The target was a DUF3293 domain-containing protein from Deinococcus.

Target sequence: MSTERRDELRAVFLAASYGTARERLGLSRTAVGAAPPSWAQGGETWAILTAWNPGAAQRDRAANETDQRRLELRVIWEGQAFLHGVNGEGEWAEPSLIVLGASWTQARDWAAEFEQAAALWGQGARAALVWPGTDGPAAEDRCWTVPLWPVPDNLDRV

Starting minibinder sequence: PREDLSPEERRAVDRIYERLEEYVKQTDGKNKFIVRLYQVLRERRVNDLGVLRVALDMVEAGLRAQ

Structure prediction before any mutation:
Amino acid sequence: MSTERRDELRAVFLAASYGTARERLGLSRTAVGAAPPSWAQGGETWAILTAWNPGAAQRDRAANETDQRRLELRVIWEGQAFLHGVNGEGEWAEPSLIVLGASWTQARDWAAEFEQAAALWGQGARAALVWPGTDGPAAEDRCWTVPLWPVPDNLDRV
Amino acid sequence: PREDLSPEERRAVDRIYERLEEYVKQTDGKNKFIVRLYQVLRERRVNDLGVLRVALDMVEAGLRAQ
Repeated sequence: MSTERRDELRAVFLAASYGTARERLGLSRTAVGAAPPSWAQGGETWAILTAWNPGAAQRDRAANETDQRRLELRVIWEGQAFLHGVNGEGEWAEPSLIVLGASWTQARDWAAEFEQAAALWGQGARAALVWPGTDGPAAEDRCWTVPLWPVPDNLDRV
Repeated sequence: PREDLSPEERRAVDRIYERLEEYVKQTDGKNKFIVRLYQVLRERRVNDLGVLRVALDMVEAGLRAQ
């Protein structure tokens, strides 16, 4: 992937929303308004990944659904809990997994395995876009999670 | 784990677990990948048919490649 393409994707990924359907998060380059998501109130680590549209190339829904189940199975294999998430809004939305307790290295390696340009990793409210790289070393863009809506109590289920 | 499954879904889940257990026995418990996969699915009580079908496909593909 070219440097110019990565710069374009970076802008898109930093402008996107994340989290569960009920708990929406934005990303900010500063700590102003930053708050940890509900799953990281104690400073826990986490990652958000998807297996949809590897290589940023659109494909049929059945192939995307199959690869998303492969990602779920990978996380189960590693013994980690997860929440079902959504990256983006409206017609651009993709299903994602919010993996609890994930390391930065796991986020990098899973993004590479599923041919994603980047994954989102975090610890508490501190976050980073993690770029596994194709021909060079991995990289990151540091940011902060910012709640987009007031988060309801524990009404969120499954 | 998902909430209560339909009877048809329950049977499909049970059948996949039975097939996975049969593969564990056929390999005499010596295929560490199959054993671990079966164990983690059981321990987590996984009942999503999409996940279970992918798991079964991986086992069967791996056995064909031997």

All structures and binding effects reported here came from computation, and none was measured.

The first variant, L41V/V46F, altered binder L41, which grazed target L73, and binder V46, which rested against target I76. Its predicted affinity declined sharply relative to the starting design, which remained the template, the best design so far and the basis for further edits. No reliable complex was obtained. A shorter helix side chain or a bulkier loop residue may have spoiled the fit, but the two effects could not be separated.

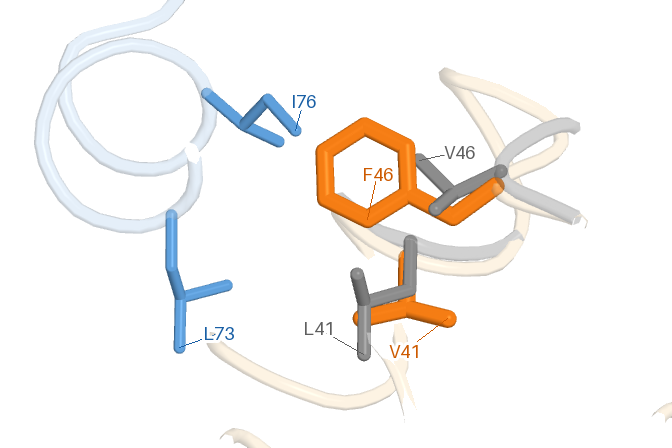
V46F and L41V are overlaid on the earlier pose near target L73 and I76, with old side chains in gray, new ones in orange and target residues in blue. Only one of the repeated predictions is pictured each time, with dashes for its possible hydrogen bonds; a bond that most other predictions lack is treated as absent in the text.

R36Q/L37W/R44L changed three residues of the binder's second helix. R36 lay against target W77 and hydrogen-bonded to its backbone, L37 contacted target L73 and W77, and R44 hydrogen-bonded to the target backbone at Q80. Together, the edits severely impaired predicted binding, and the binder could not be placed with confidence. Crowding by tryptophan at position 37 was one possible cause.

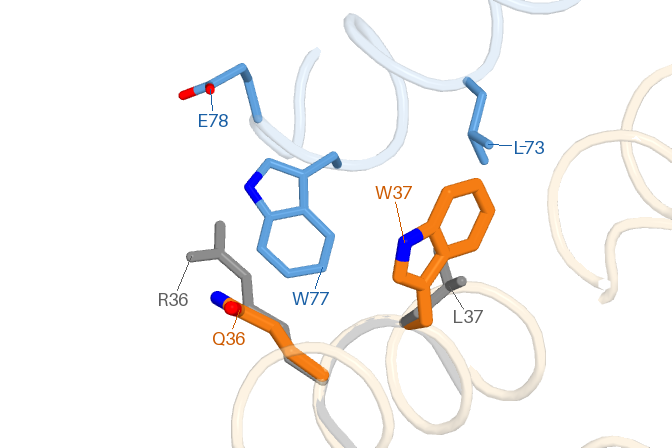
L37W and R36Q are overlaid on the earlier pose beside target L73, W77 and E78.

M58E replaced a methionine in the binder's third helix that only brushed target R70 and L73. Computed binding improved greatly, and this variant became the template. The glutamate formed a salt bridge with target R70, while binder V40 gained a contact with target I76. A negative charge probably suited this arginine-rich target helix better than a weakly engaged nonpolar side chain.

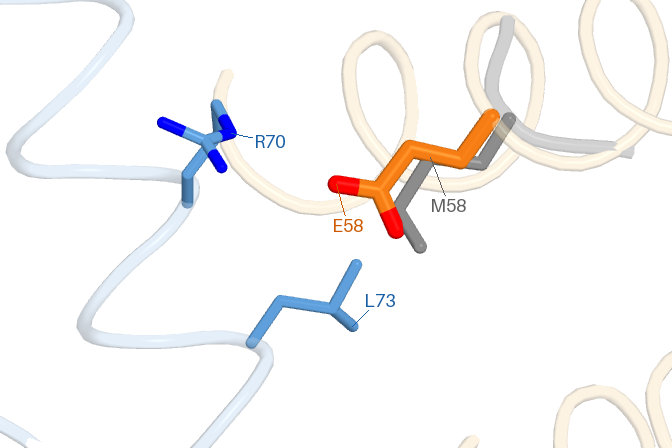
M58E is shown with target R70 and L73.

In K30R/R36K/D57E, binder K30 and D57 had no persistent target contacts, whereas R36 touched target W77 and bonded to its backbone. The variant was predicted to bind more strongly and was adopted as the template. R30 stayed unengaged, and K36 kept the packing without the hydrogen bond. E57 formed a salt bridge with target R70, so the longer reach of glutamate was a plausible explanation, although no edit was tested alone.

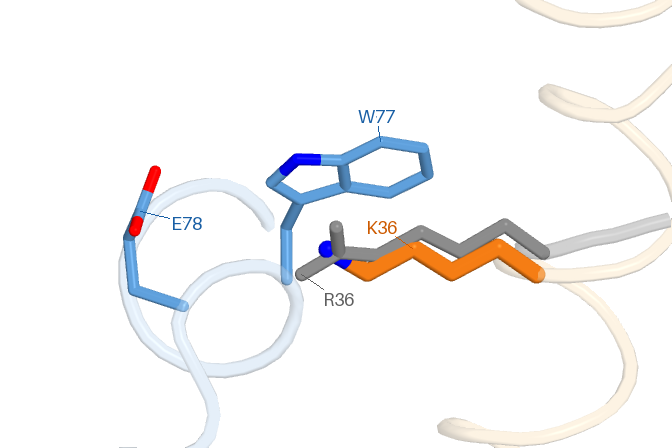
R36K is shown with target W77 and E78.

R44A shortened a binder arginine that leaned on target I76 and hydrogen-bonded to the backbone of Q80. Following this edit, modelled binding was about as strong as before, and the template was kept. Alanine made no lasting target contact, which suggested that the arginine's interactions contributed little overall.

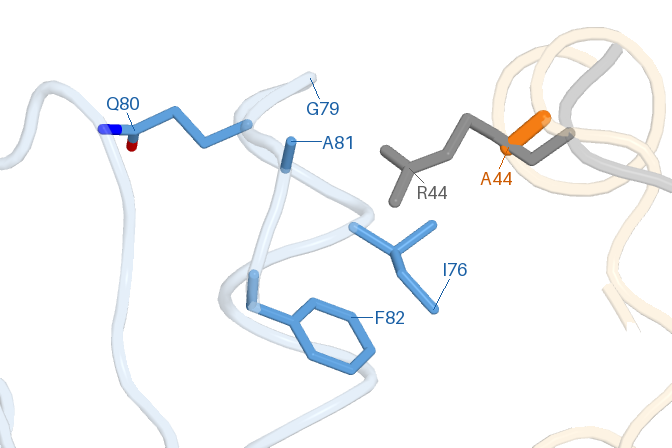
R44A is shown with target I76, G79, Q80, A81 and F82.

I34V/D48N involved binder I34, which had no steady target contact, and the loop residue D48, which lay against target R69 in a salt bridge, close to the like-charged E72. For this variant, predicted affinity declined. V34 was also unengaged, and N48 only grazed R69. Losing the salt bridge may have outweighed any relief of repulsion from E72, though I34V could also have contributed.

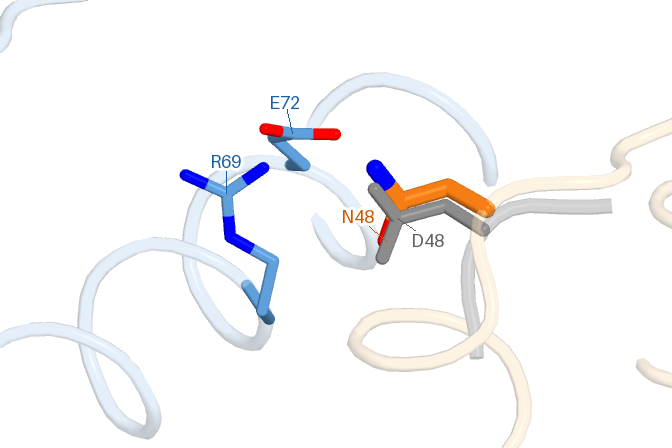
D48N is shown with target R69 and E72.

R53E reversed the charge of a third-helix binder residue with no persistent target contact. When introduced into the template, it impaired predicted binding. E53 made no contact either, but a salt bridge that binder E58 formed with target R74 in the template disappeared. The effect seemed indirect, perhaps reflecting an extra negative charge on a helix already carrying E57 and E58.

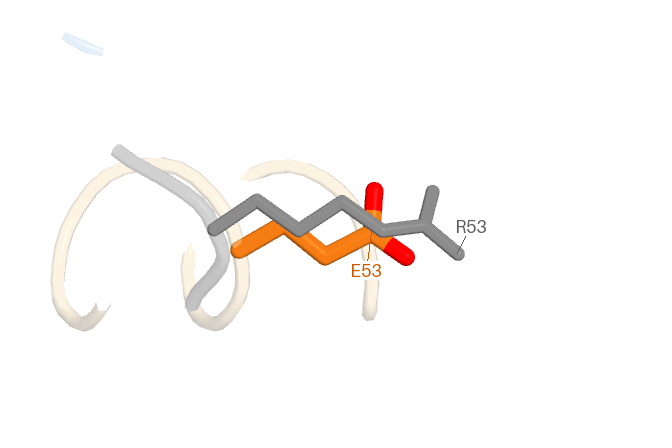
R53E is shown, with no target residue near enough to be drawn.

G50A added a methyl group where the binder's glycine lightly touched target R69. Computed binding was much weaker than that of the template. Binder A50 and V54 now pressed against R69, but D48 lost its salt bridge to that residue, and V51 lost its contacts with target R69 and L73. Glycine apparently left room for a close approach that even alanine disturbed.

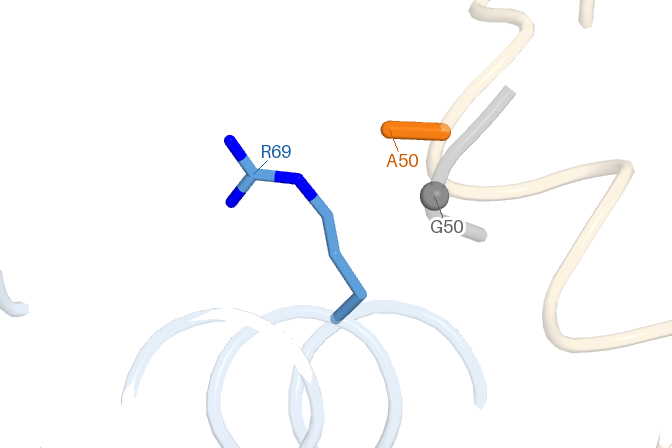
G50A is shown with target R69.

S6T/D48S/E58K combined an edit at binder S6, which did not engage the target, with edits at two acidic residues: D48, paired with target R69, and E58, paired with target R70 and R74. The variant was predicted to bind far more weakly. T6 and K58 made no steady contacts, and S48 merely brushed R69. The loss of these salt bridges, with a positive charge introduced near the arginines, was the likely cause.

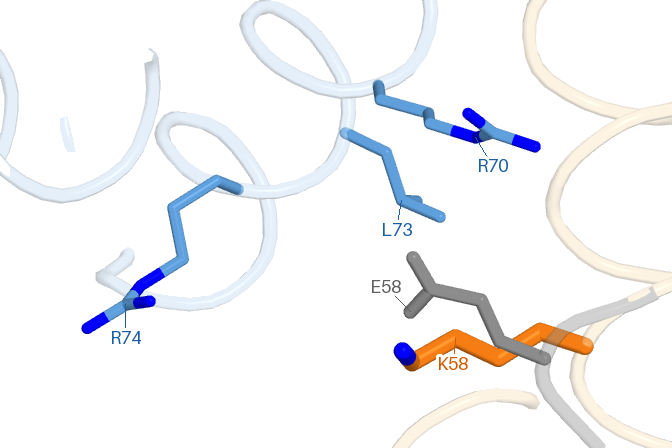
E58K is shown with target R70, L73 and R74.

K36G removed the binder side chain that lay against target W77. Following this edit, modelled binding was much weaker. Glycine scarcely reached W77. The hydrocarbon stretch of lysine had probably helped cover the indole ring, and glycine may also have destabilized the helix.

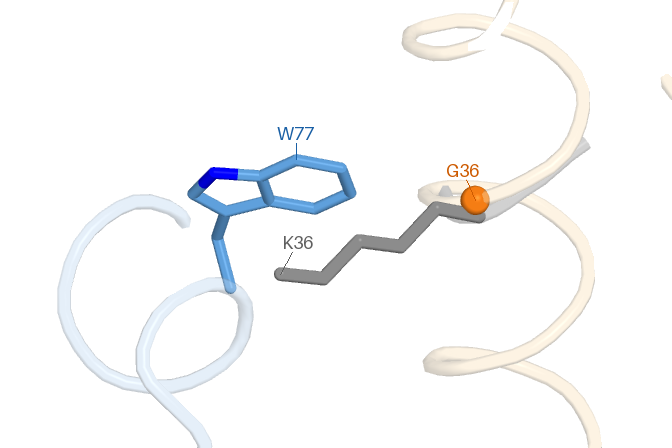
K36G is shown with target W77.

V40P/R44Y altered two binder residues that contacted target I76, of which R44 also bonded to the backbone of Q80. Predicted affinity declined steeply for this variant, and no dependable binding arrangement emerged. Since R44A had been tolerated, losing the arginine was an unlikely explanation. Proline may have distorted the second helix, although the bulk of tyrosine could not be excluded.

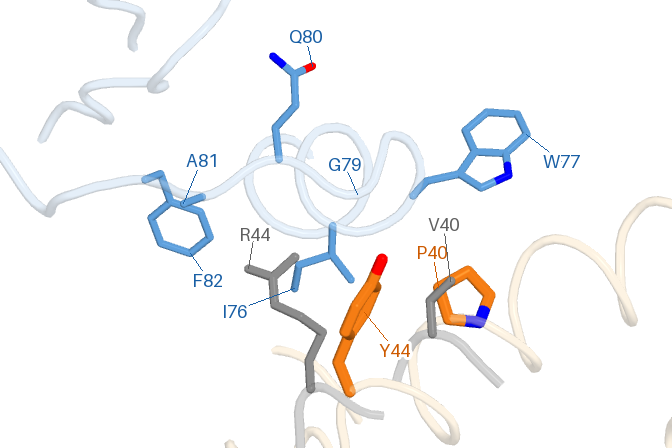
R44Y and V40P are shown with target I76, W77, G79, Q80, A81 and F82.

L41N put a polar side chain in place of a binder leucine that only skimmed target L73 and I76. The edit severely impaired predicted binding and left the binder's placement uncertain. Such light contacts did not explain the loss. Leucine may instead have supported the binder's own helix packing, a reading also consistent with the earlier variant containing L41V.

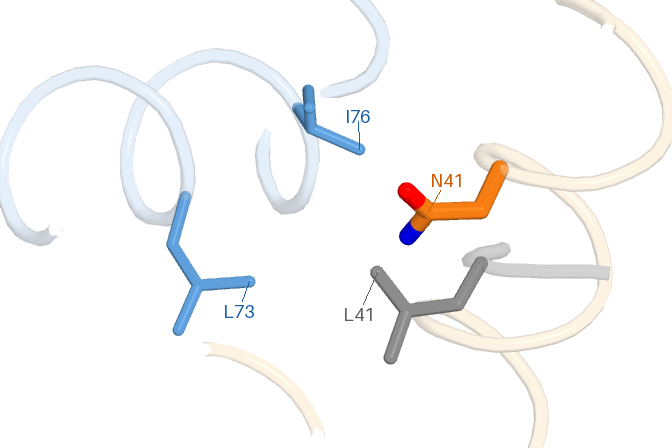
L41N is shown with target L73 and I76.

S6P/V59A changed one binder residue in a loop and another in the third helix, neither in steady contact with the target. Computed binding improved, and the variant became the template. Neither new residue engaged the target, so contacts offered no explanation. Proline might have stiffened the loop, or alanine stabilized the helix.

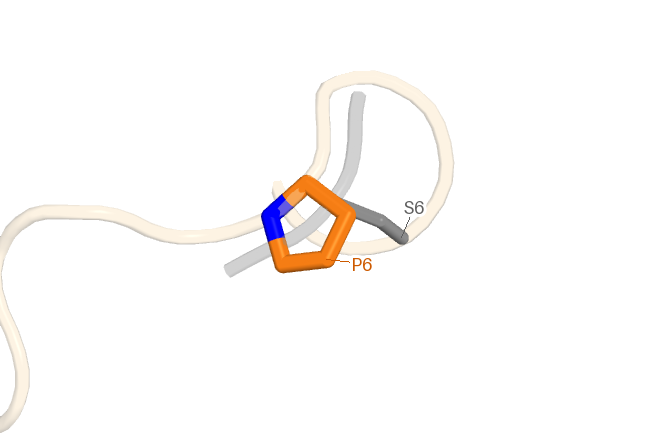
S6P is shown, with no target residue within drawing range.

F33I/V40Q replaced binder F33, which rested on target W77, and V40, which rested on target I76. This variant was predicted to bind much more weakly than the template. I33 still contacted W77, but Q40 only brushed target I76, W77 and G79, and binder V51 lost its contact with target L73. A polar amide probably suited this nonpolar patch poorly, and loss of the aromatic ring may have added to the cost.

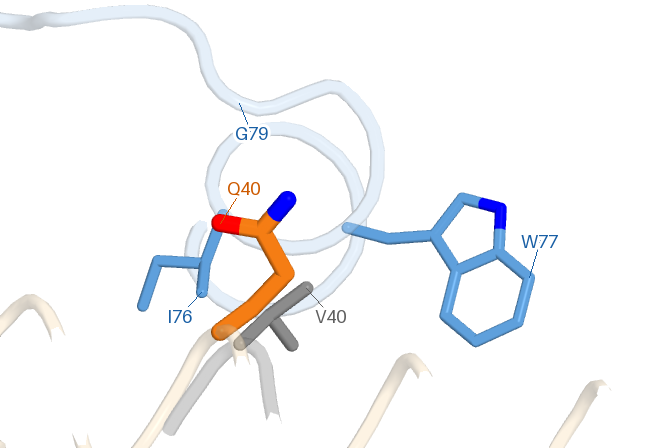
V40Q is shown with target I76, W77 and G79.

R44E/V54A/A55M affected binder R44, which contacted target I76 and Q80, along with V54 and A55, which sat against target R70 and L73, respectively. Following these edits, modelled binding was far weaker, with no trustworthy complex. Methionine may have been too large for the space beside L73, but the smaller residue at 54 or the charge reversal at 44 could also have mattered.

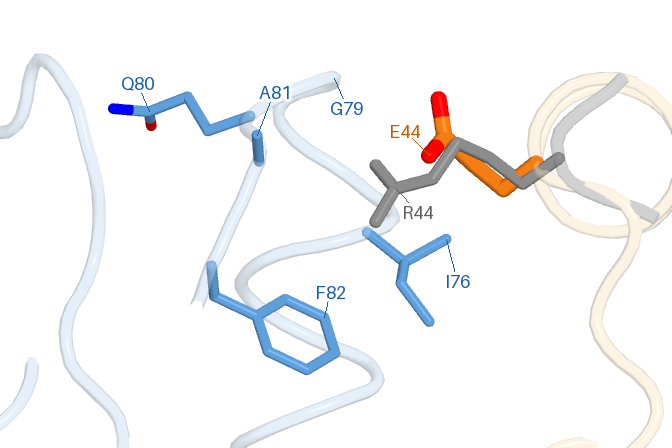
R44E is overlaid on the earlier pose near target I76, G79, Q80, A81 and F82.

F33A/E57Q removed the binder ring that lay on target W77 and neutralized the glutamate paired with target R70. For this variant, predicted affinity fell sharply. A33 hardly reached W77, and Q57 had no stable contact. Nonpolar packing and charge pairing were lost together, and either could have accounted for the decline.

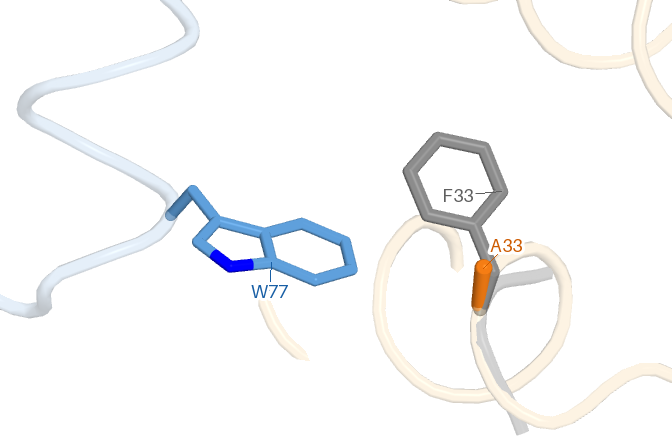
F33A is shown with target W77.

R53E/E57D/E58M edited the unengaged binder R53 and both glutamates paired with target R70, of which E58 also reached target R74. The combination greatly impaired predicted binding. E53 and D57 made no steady contacts, and M58 only grazed target L73. Both this variant and R53E alone suggested that negative charge helped only where it could reach the arginines.

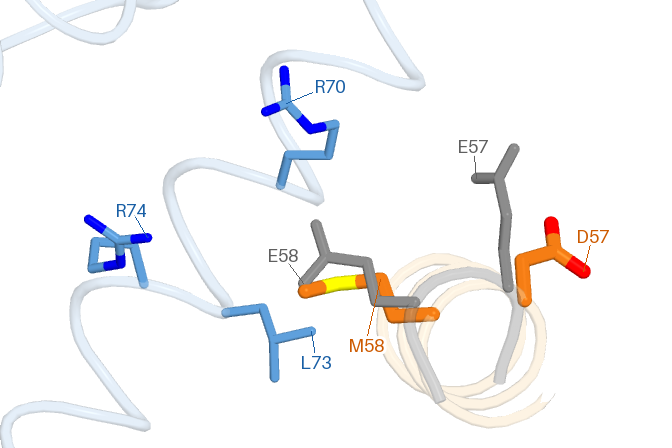
E58M and E57D are shown with target R70, L73 and R74.

K36R/D48Y changed the binder lysine lying on target W77 and the aspartate paired with target R69. Computed binding was much weaker than that of the template. R36 packed against W77 and regained the backbone hydrogen bond, but Y48 only skimmed target V158. Binder V40 also lost its contact with target I76, and E57 its salt bridge with target R70. Because earlier templates had accommodated R36, replacing the aspartate was the likelier cause.

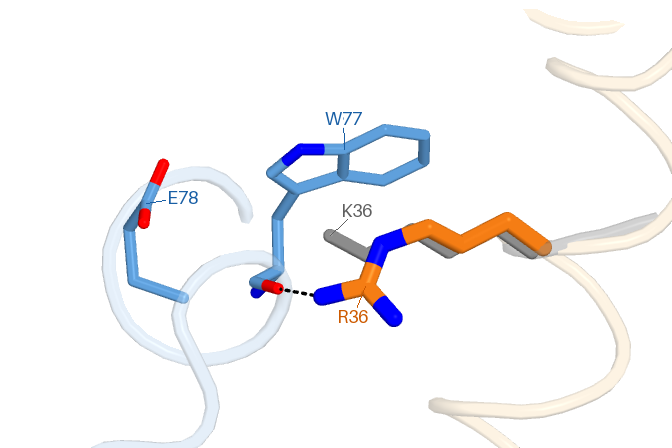
K36R is shown with target W77 and E78.

V40P/D48A replaced binder V40, which contacted target I76, and D48, which paired with target R69. The variant was predicted to bind far more weakly, and its position on the target could not be established. A proline within the helix and the removal of the loop's charge were both plausible causes, each in keeping with earlier variants.

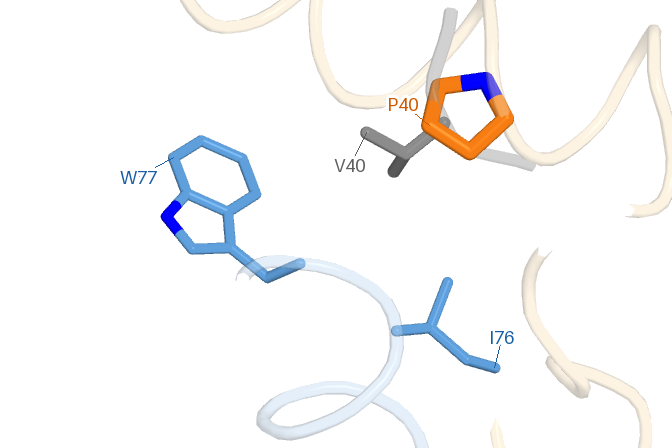
V40P is overlaid on the earlier pose near target I76 and W77.

The best design overall carried S6P/K30R/R36K/D57E/M58E/V59A. It was predicted to bind far more strongly than the starting design, through a confidently modelled interface.

Final sequence: PREDLPPEERRAVDRIYERLEEYVKQTDGRNKFIVKLYQVLRERRVNDLGVLRVALEEAEAGLRAQ

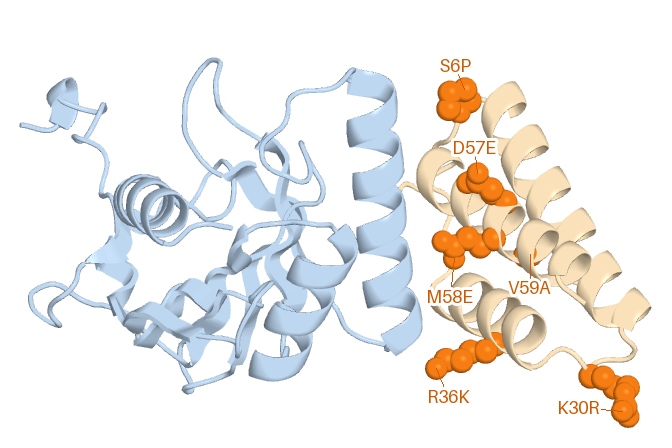
The final complex is shown with the target in pale blue, the binder in pale orange and the side chains that differ from the start as orange spheres.

Taken together, the predictions favored a binder that matched both the charged and the nonpolar parts of one target helix. Acidic binder residues met its arginines, with D48 at R69, E57 at R70, and E58 at R70 and R74. Of these, only E58 was supported by an isolated edit. Target L73, I76 and W77 favored nonpolar cover from an aromatic F33, the long side chain of K36, and the aliphatic L37 and V40. Compact binder residues V51, V54 and A55 completed the fit against target R69, R70, E72 and L73. Glycine was preferred at binder position 50 and leucine at 41, whereas the R44 side chain appeared dispensable.

The predictions argued against glycine at 36, asparagine at 41, alanine at 50 and glutamate at 53, each of which was unfavorable alone. On evidence from combined edits, they also disfavored removing the negative charge at 48, 57 or 58, losing the ring at 33, placing proline or glutamine at 40, and adding bulk at 37, 46 or 55.